# Reading an antibody interface with a truncated hemoglobin

The starting design is an antibody Fv modelled against helices and neighbouring loops of a group 1 truncated hemoglobin from Pseudomonadota.

Target: MTDKTLYERLGGAYAIATAADYLIDRLHTNATINNLNPKVKDFHSAQYKAGYKFMVTAWCIEATGGPKCYPGRDMFESHKHLSLTDYEFDVTAHEIRNTLYQLGVPPQEISEFMDIIERYRGKVLSRV

Starting design: VH: QVQLVQSGAEVKKPGSSVKVSCKASGGTFSNYAVSWVRQAPGQGLEYLGWIFPIFDITKYNEKFKGRVTITADKSTSTAYMELSSLRSEDTAVYYCARDDFPSYTNEIEQYWGQGTMVTVSS VL: DVVMTQSPLSLPVTLGQPASISCRSSQSQGGLLQLLFLYWFQQRPGQSPRRLIYKASERDSGVPDRFSGSGSGTDFTLKISRVEAEDVGVYYCMQFHNDQPTFGQGTKLEIK

Predicted starting complex, target first:
């Protein structure tokens, strides 16, 4: 057991913000994700990018054990209008994992972060 | 054009406090970190701390533990740095800087205030 | 605390010649994310500092391409391919790992 949170091990607020910046750019240009869901594709326009980067950053800071700073709606409320499927979730999760891998995050911390992501599958897909 | 405008020079006695303001003109702090850096006469740069106003996250240099407070007023796009229990070695020019992070335009820019001279003397 | 050590502390250079400034970190940079929070700043005489380089090698907007940064781990370098008169000033490296920034001592670049 480590005394440090995942937030601290990832390097704190600036490190997580930088990783989220890379991730959102990759998600916005991922043709598979964009072709699977027109509502997601519409959200991946330039006009929403900066706000999305901010929200993902704040969510990740909080979800990894950092300060409570996420100002948005919970994952159910923020995703219910998208009608996402398991496959769409899986493709997105794969992109997240690949981004962390490309950034050199060790396997342990990747696994911990992806476990957090997985815990939100039900809410993101609008399930109980 | 974004400019960071700091409050004017101050002369303070040892043991007192100083509060320096930093206002964004032609822009905002809403999505940006604001850092505070000082430079004693003839010396190098030293961080005091930073704040992400929209996240309400603040971090301080441990060297100044308990003496520095950094705040921001999002409605006025103004950041503040207060340093207490002033000593003569706190005599320095104090700068604020806005880091462009996360980027809205994929351009990376940083803006600095003009500096505020704080002189601590008896 | 991460200590950043610059070399040289004074750097006289002939106009048009290259300049190279080293920065060494007391701890490896990049953390578990392998992100390089290594920055270079320029402070011209009488002016506020200006960031030149972020992420060890990326130039800020408006920074001439004669400035380049490189390095990883503990060793980083700022290079100026052809020094111009406007380059006179003090150059600082800075790390920002774990939200705890520290600067190097500075390198004073002068035209001889």
């Amino acid at each position: 057991m480590t005394d440090k949170t995942l937030y601290e091990r990832l390097g704190g607020a600036y490190a997580i913000a930088t990783a989220a910046d890379y991730l959102i750019d990759r998600l916005h240009t991922n043709a598979t994700i964009n072709n699977l869901n027109p509502k997601v594709k519409d959200f991946h326009s330039a006009q929403y990018k900066a706000g999305y980067k901010f929200m993902v950053t704040a969510w990740c800071i909080e979800a990894t054990g950092g300060p409570k700073c996420y100002p948005g709606r919970d994952m159910f409320e923020s995703h219910k209008h998208l009608s996402l499927t398991d496959y769409e979730f899986d493709v997105t999760a794969h992109e997240i994992r690949n981004t962390l891998y490309q950034l050199g995050v060790p396997p342990q911390e990747i696994s911990e972060f992806m476990d957090i992501i997985e815990r939100y599958r039900g809410k993101v897909l609008s399930r109980v | 054009q974004v400019q960071l405008v700091q409050s004017g020079a101050e002369v303070k006695k040892p043991g007192s406090s100083v509060k320096v303001s930093c206002k964004a003109s032609g822009g905002t702090f809403s999505n940006y970190a604001v850092s505070w850096v000082r430079q004693a006469p003839g010396q190098g740069l030293e961080y005091l701390g930073w704040i992400f106003p929209i996240f309400d996250i603040t971090k301080y240099n441990e060297k100044f533990k308990g003496r520095v407070t950094i705040t921001a007023d999002k409605s006025t796009s103004t950041a503040y740095m207060e340093l207490s229990s002033l000593r003569s070695e706190d005599t320095a020019v104090y700068y604020c800087a806005r880091d462009d992070f996360p980027s809205y335009t994929n351009e990376i820019e940083q803006y600095w205030g003009q500096g505020t001279m704080v002189t601590v003397s008896s | 605390d991460v200590v950043m050590t610059q070399s040289p502390l004074s750097l006289p250079v002939t106009l048009g010649q290259p300049a190279s400034i080293s920065c060494r970190s007391s701890q490896s940079q990049g953390g578990l994310l392998q992100l390089l929070f290594l920055y270079w700043f320029q402070q011209r005489p009488g002016q506020s500092p200006r960031r030149l380089i972020y992420k060890a090698s990326e130039r800020d907007s408006g920074v001439p391409d004669r400035f380049s940064g490189s390095g990883s781990g503990t060793d980083f370098t700022l290079k100026i391919s052809r020094v111009e008169a406007e380059d006179v000033g003090v150059y600082y490296c800075m790390q920002f790992h774990n939200d705890q920034p520290t600067f190097g001592q500075g390198t004073k670049l002068e035209i001889k």

Antibody residues carry H: for the heavy chain or L: for the light chain, and target residues have no prefix. Numbering is sequential along each chain.

In CDR-H2, H:Ile54, H:Phe55 and H:Ile57 cover a largely nonpolar patch around Phe54 and Ile61. Tyr14 meets L:Phe37 and L:Phe96 and forms a hydrogen bond with H:Asp99, while L:Asp99 hydrogen-bonds to the backbone of Ala13 and Tyr14. From CDR-H3, H:Phe101 rests on Ala17 and Thr18, and H:Tyr104 reaches Ala50.

Every structure and every effect on binding here is a computed judgment, not a measurement.

## Round 1: CDR-H3 and CDR-L1

What follows from changing H:aspartate 99 to leucine, L:glycine 30 to arginine and L:leucine 33 to phenylalanine?

Prediction: The trio outperforms the start in silico and is carried forward. L:Phe33 settles against Leu103 and Val105, which leucine only grazes. L:Arg30 brushes Leu103, Gly104 and Pro106, where glycine has no stable contact, and H:Leu99 gives up the hydrogen bond to Tyr14. Fuller nonpolar packing may outweigh that loss, but the effects cannot be separated.

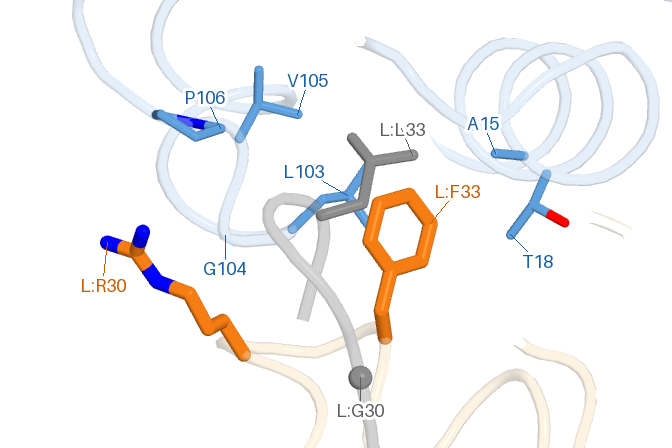
L:leucine 33 to phenylalanine and L:glycine 30 to arginine near Leu103, Val105 and Pro106, with the old binder overlaid on the new pose, old side chains gray, new ones orange and target residues blue. Only one of the repeated predictions is pictured each time, with dashes for its possible hydrogen bonds; only those that persist from model to model count as bonds in the text.

## Round 2: CDR-H2 and CDR-H3

Does it matter if we change H:isoleucine 57 to valine and H:proline 102 to alanine?

Prediction: The pair scores about level with the best design so far and is not kept. The shorter H:Val57 trades Ile61 and Pro67 for Ala13, while H:Ala102 meets Asp21 as proline does.

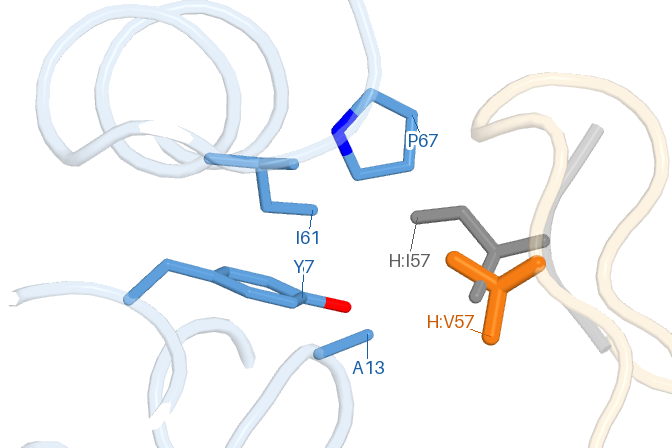
H:isoleucine 57 to valine, with Ala13, Ile61 and Pro67.

## Round 3: CDR-L3

What happens on changing L:phenylalanine 96 to leucine?

Prediction: Predicted affinity increases, and leucine stays. Both side chains lie against Tyr14. Elsewhere, H:Tyr104 gains contact with Asp21 and a hydrogen bond to Thr57, H:Ile57 reaches Cys69, and L:Leu36 and L:Phe37 leave Thr18. The smaller residue may let the antibody seat itself differently.

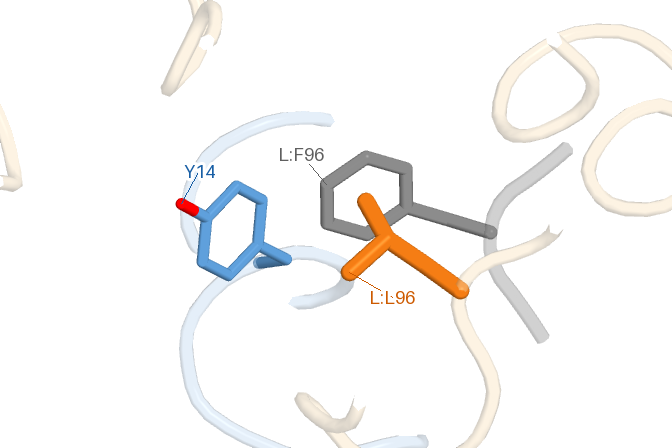
L:phenylalanine 96 to leucine beside Tyr14.

## Round 4: CDR-H2 and CDR-H3

How do H:phenylalanine 52 to leucine and H:leucine 99 to aspartate fare together?

Prediction: The predicted effect is positive, and both are kept. H:Asp99 restores the hydrogen bond to Tyr14, while H:Leu52 drops a faint contact with Phe54. Nearby, H:Phe55 gains Ile61 and H:Ile57 loses Cys69. The restored bond may help, though neither substitution is tested alone.

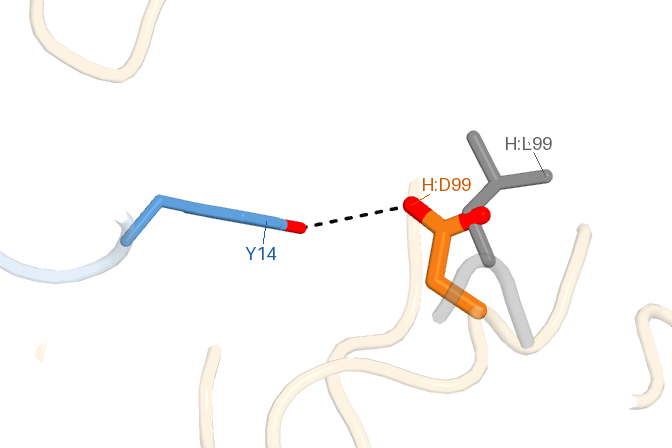
H:leucine 99 to aspartate beside Tyr14.

## Round 5: CDR-H2 and CDR-L1

What would you expect from H:isoleucine 57 to methionine, L:leucine 32 to isoleucine and L:phenylalanine 37 to glycine?

Prediction: This variant scores below the best design so far and is set aside. H:Met57 adds Ile61 to its Pro67 contact, and L:Ile32 loses Gln102 but makes a backbone hydrogen bond with Leu103. Glycine has no side chain to replace the L:Phe37 ring on Tyr14 and Ala15, a plausible but unproven cause.

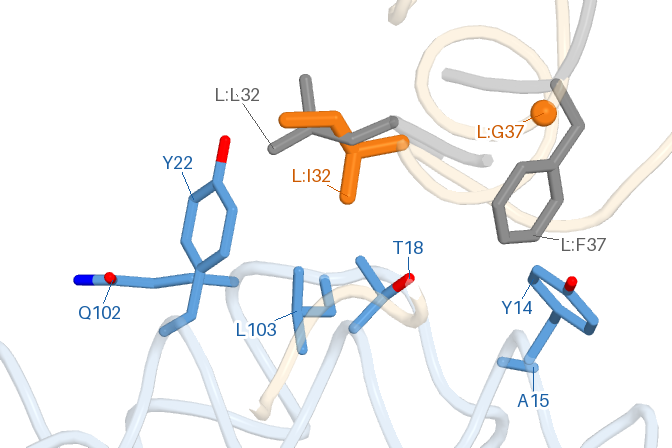
L:leucine 32 to isoleucine and L:phenylalanine 37 to glycine, with Tyr14, Ala15, Gln102 and Leu103.

## Round 6: CDR-H2

What does exchanging aromatics, H:tryptophan 50 to tyrosine, do?

Prediction: Predicted affinity decreases sharply, so tryptophan remains. Either ring contacts Tyr14, and the variant even adds light-chain contacts with Thr18 and Tyr22. The contacts do not explain the drop, though the broader indole may cover Tyr14 more fully.

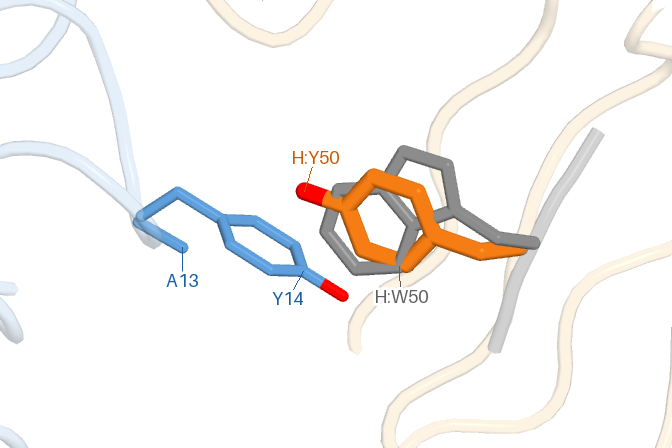
H:tryptophan 50 to tyrosine beside Ala13 and Tyr14.

## Round 7: CDR-L1

How does the design respond to L:arginine 30 to alanine?

Prediction: The substitution is predicted to be harmless, but is not adopted. Arginine lies along Gly104 and Pro106, whereas alanine only skims that loop, suggesting that this contact contributes little.

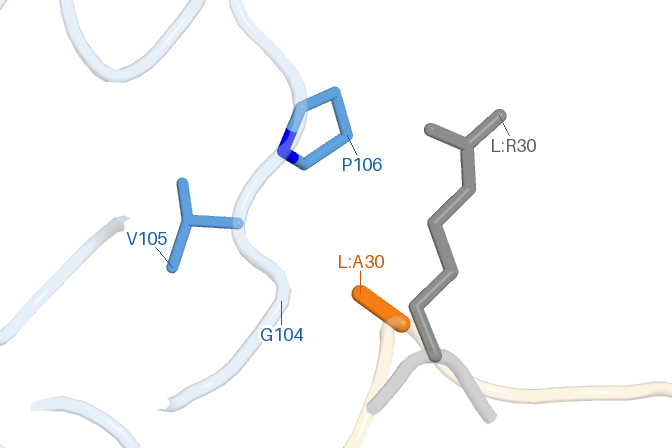
L:arginine 30 to alanine, with Gly104, Val105 and Pro106.

## Round 8: CDR-H3

What if we change H:phenylalanine 101 to histidine?

Prediction: Histidine underperforms in silico, and phenylalanine stays. The phenyl ring spans Ala13, Tyr14 and Ala17, while histidine hardly reaches Ala17. H:Tyr104 also loses Ala50 and Lys53, and H:Phe55 loses Thr57. A smaller, more polar ring probably suits these alanine methyl groups less well.

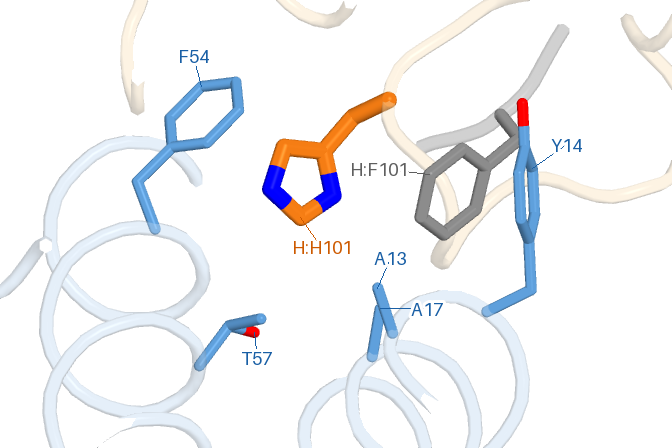
H:phenylalanine 101 to histidine, with Ala13, Tyr14 and Ala17.

## Round 9: CDR-L1

What does L:leucine 32 to isoleucine do alone?

Prediction: The predicted effect is neutral, and leucine is retained. Isoleucine keeps Leu103 and loses Gln102, apparently at little cost. This points to the other two substitutions as the likelier trouble in round 5.

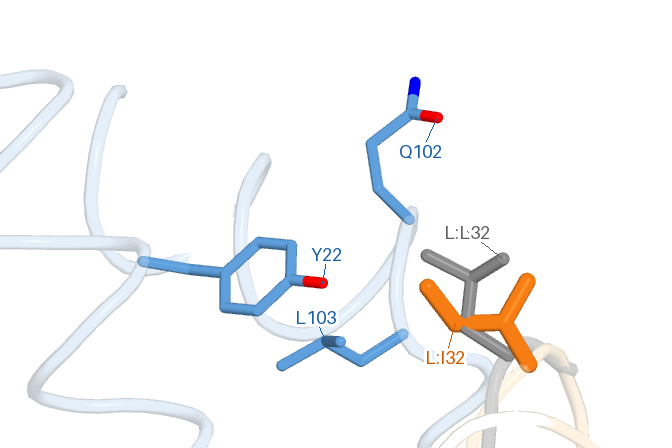
L:leucine 32 to isoleucine, with Tyr22, Gln102 and Leu103.

## Round 10: CDR-H3, CDR-L1 and CDR-L3

Where do H:phenylalanine 101 to aspartate, L:phenylalanine 33 to methionine and L:aspartate 99 to valine take us?

Prediction: The combination scores far below the best design so far and is dropped. It cannot be placed reliably on the target, so only the old contacts guide us. A charge replaces the ring on Ala13, Tyr14 and Ala17, the ring on Ala15, Thr18 and Leu103 disappears, and valine's side chain cannot hydrogen-bond to the target backbone. Any of these could contribute.

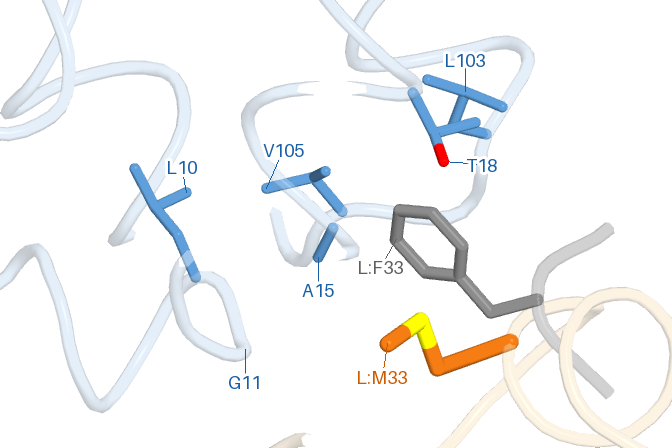
L:phenylalanine 33 to methionine near Ala15, Thr18 and Leu103, with the variant overlaid on the earlier pose.

## Round 11: CDR-L1

And L:arginine 30 to valine?

Prediction: Predicted affinity is essentially unchanged, and arginine stays. Valine gives up Gly104 and Pro106 without finding a lasting partner, which again suggests a peripheral position.

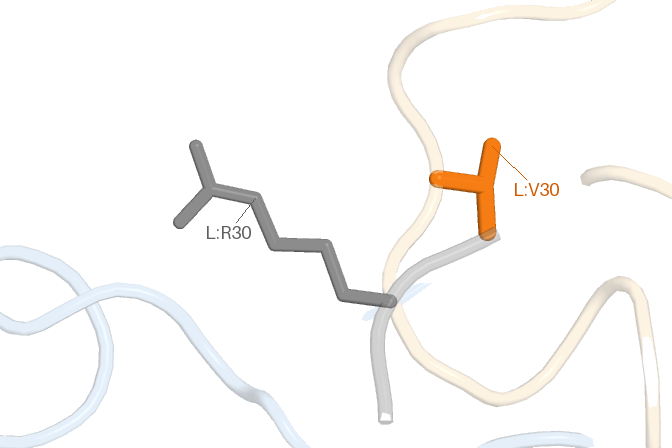
L:arginine 30 to valine, with the old binder overlaid on the new pose and no target residue near enough to draw.

## Round 12: CDR-L1

What comes of keeping the charge, with L:arginine 30 to lysine?

Prediction: Lysine scores on a par with arginine and is not taken up. Light contact with Leu103 and Gly104 replaces the packing against Gly104 and Pro106. Since alanine and valine do equally well, positive charge seems unnecessary.

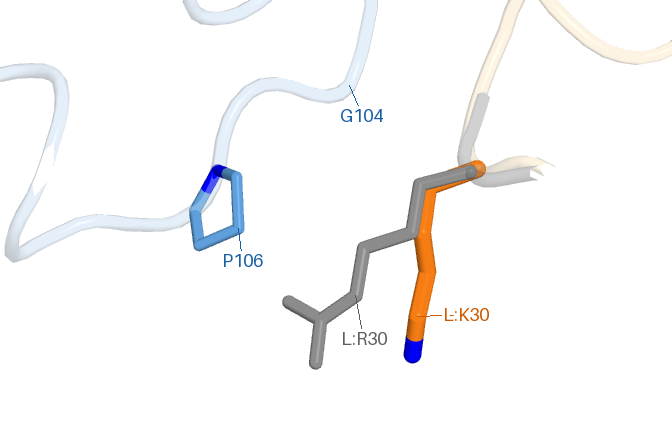
L:arginine 30 to lysine beside Gly104 and Pro106.

## Round 13: CDR-H2

What if we change H:phenylalanine 55 to histidine?

Prediction: The substitution is predicted to be helpful and is carried forward. Histidine keeps Phe54 and Cys69 but releases Thr57, Ala58 and Ile61. H:Ser103 now meets Lys53 and hydrogen-bonds to Thr57, and H:Pro102 gains Tyr14. The smaller ring may give CDR-H3 room to settle, offsetting losses that include the bond from H:Asp99 to Tyr14.

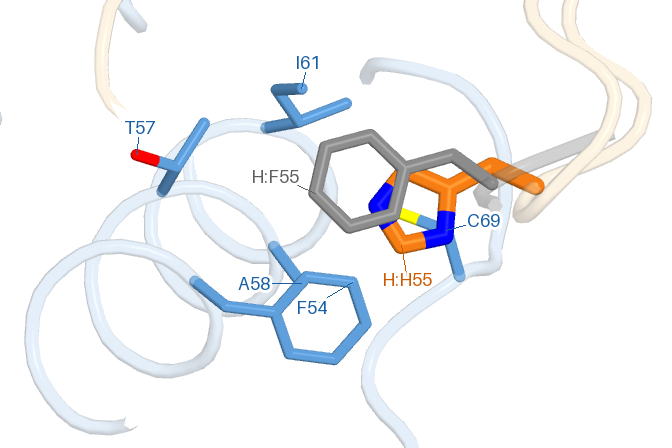
H:phenylalanine 55 to histidine, with Phe54, Thr57, Ile61 and Cys69.

## Round 14: CDR-H3 and CDR-L1

How about H:tyrosine 104 to serine with L:arginine 30 to asparagine?

Prediction: The predicted effect is strongly negative, and neither is kept. No dependable binding arrangement emerges. Serine is too small to reproduce tyrosine's cover of Phe54 and Thr57. Because L:Arg30 tolerates other replacements, the lost ring is the likelier cause, although asparagine is untested alone.

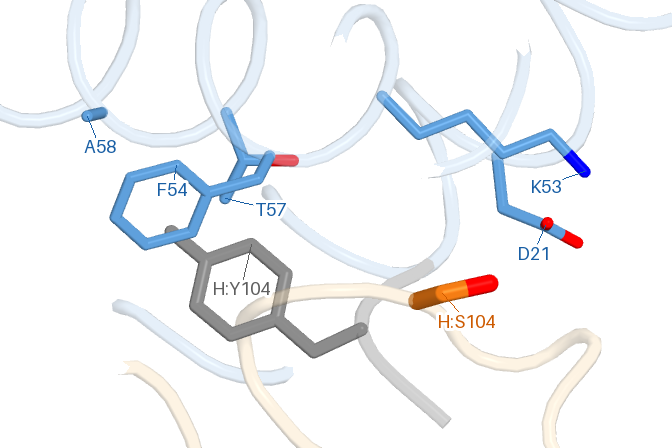
H:tyrosine 104 to serine, with Lys53, Phe54 and Thr57.

## Round 15: CDR-L1

With H:His55 in place, how does L:leucine 32 to isoleucine fare?

Prediction: It roughly matches the best design so far in silico, and leucine remains. Both isomers rest against Leu103 and make a backbone-to-backbone hydrogen bond with it, which may explain why branching matters so little.

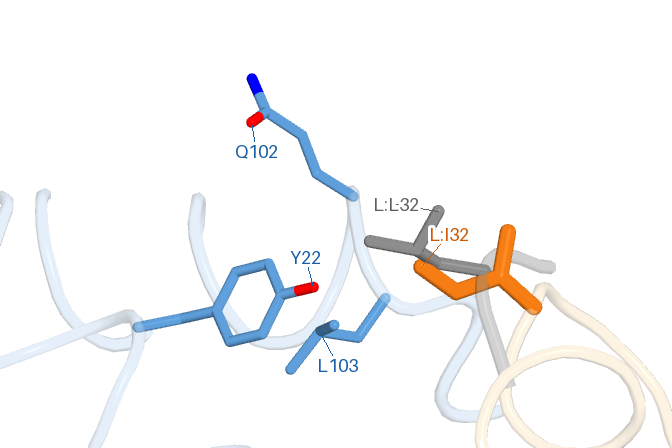
L:leucine 32 to isoleucine near Tyr22, Gln102 and Leu103.

## Round 16: CDR-H2, CDR-L1 and CDR-L3

What results from H:isoleucine 54 to proline, L:phenylalanine 33 to asparagine and L:aspartate 99 to glutamine?

Prediction: The set is predicted to be very harmful and is rejected. Its placement is too uncertain to give contacts. Proline may distort the loop at Phe54, asparagine puts a polar group where a ring meets Leu103, and the longer, neutral glutamine may miss the backbone of Ala13 and Tyr14. Their separate shares are unknown.

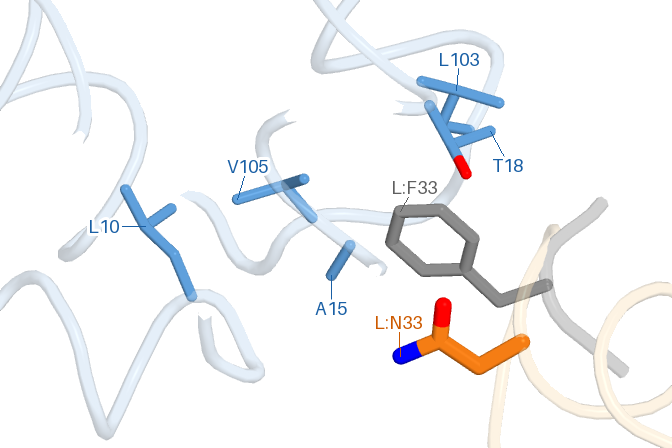
L:phenylalanine 33 to asparagine near Ala15, Thr18 and Leu103, with the variant overlaid on the earlier pose.

## What the predictions favor

The best design overall comes from round 13 and scores far above the start. It differs by H:Leu52, H:His55, L:Arg30, L:Phe33 and L:Leu96.

Final design: VH: QVQLVQSGAEVKKPGSSVKVSCKASGGTFSNYAVSWVRQAPGQGLEYLGWILPIHDITKYNEKFKGRVTITADKSTSTAYMELSSLRSEDTAVYYCARDDFPSYTNEIEQYWGQGTMVTVSS VL: DVVMTQSPLSLPVTLGQPASISCRSSQSQRGLFQLLFLYWFQQRPGQSPRRLIYKASERDSGVPDRFSGSGSGTDFTLKISRVEAEDVGVYYCMQLHNDQPTFGQGTKLEIK

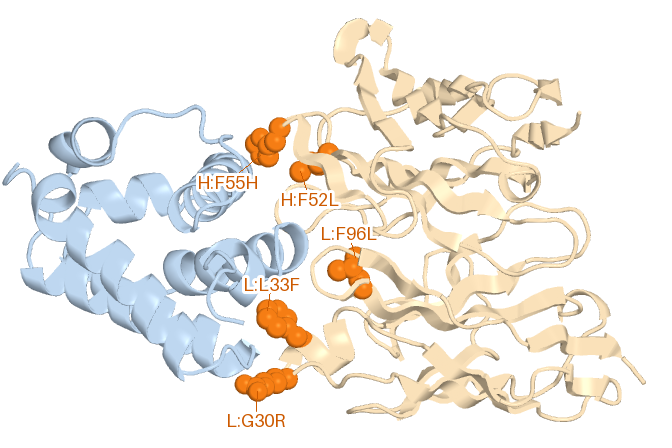
The final complex, with the target pale blue, the binder pale orange and side chains that differ from the start as orange spheres.

The predictions favor a nonpolar surround for Tyr14, with size tuned by position. Single substitutions support H:Trp50 over tyrosine, H:Phe101 over histidine and L:Leu96 over phenylalanine. At Phe54 and Cys69 they favor the compact H:His55, accompanied by a hydrogen bond from H:Ser103 to Thr57.

Combined substitutions suggest, less firmly, keeping aromatic rings at H:Tyr104 against Phe54 and Thr57, L:Phe37 against Tyr14 and Ala15, and L:Phe33 against Leu103. The same caution applies to L:Asp99, whose short carboxylate suits the backbone at Ala13 and Tyr14.

L:Arg30 accepts alanine, valine or lysine, and L:Leu32 accepts isoleucine. The predictions argue against shrinking the rings at H:Trp50 and H:Phe101, and against combinations that put small or polar residues in place of H:Tyr104, L:Phe33 or L:Phe37, or that remove L:Asp99.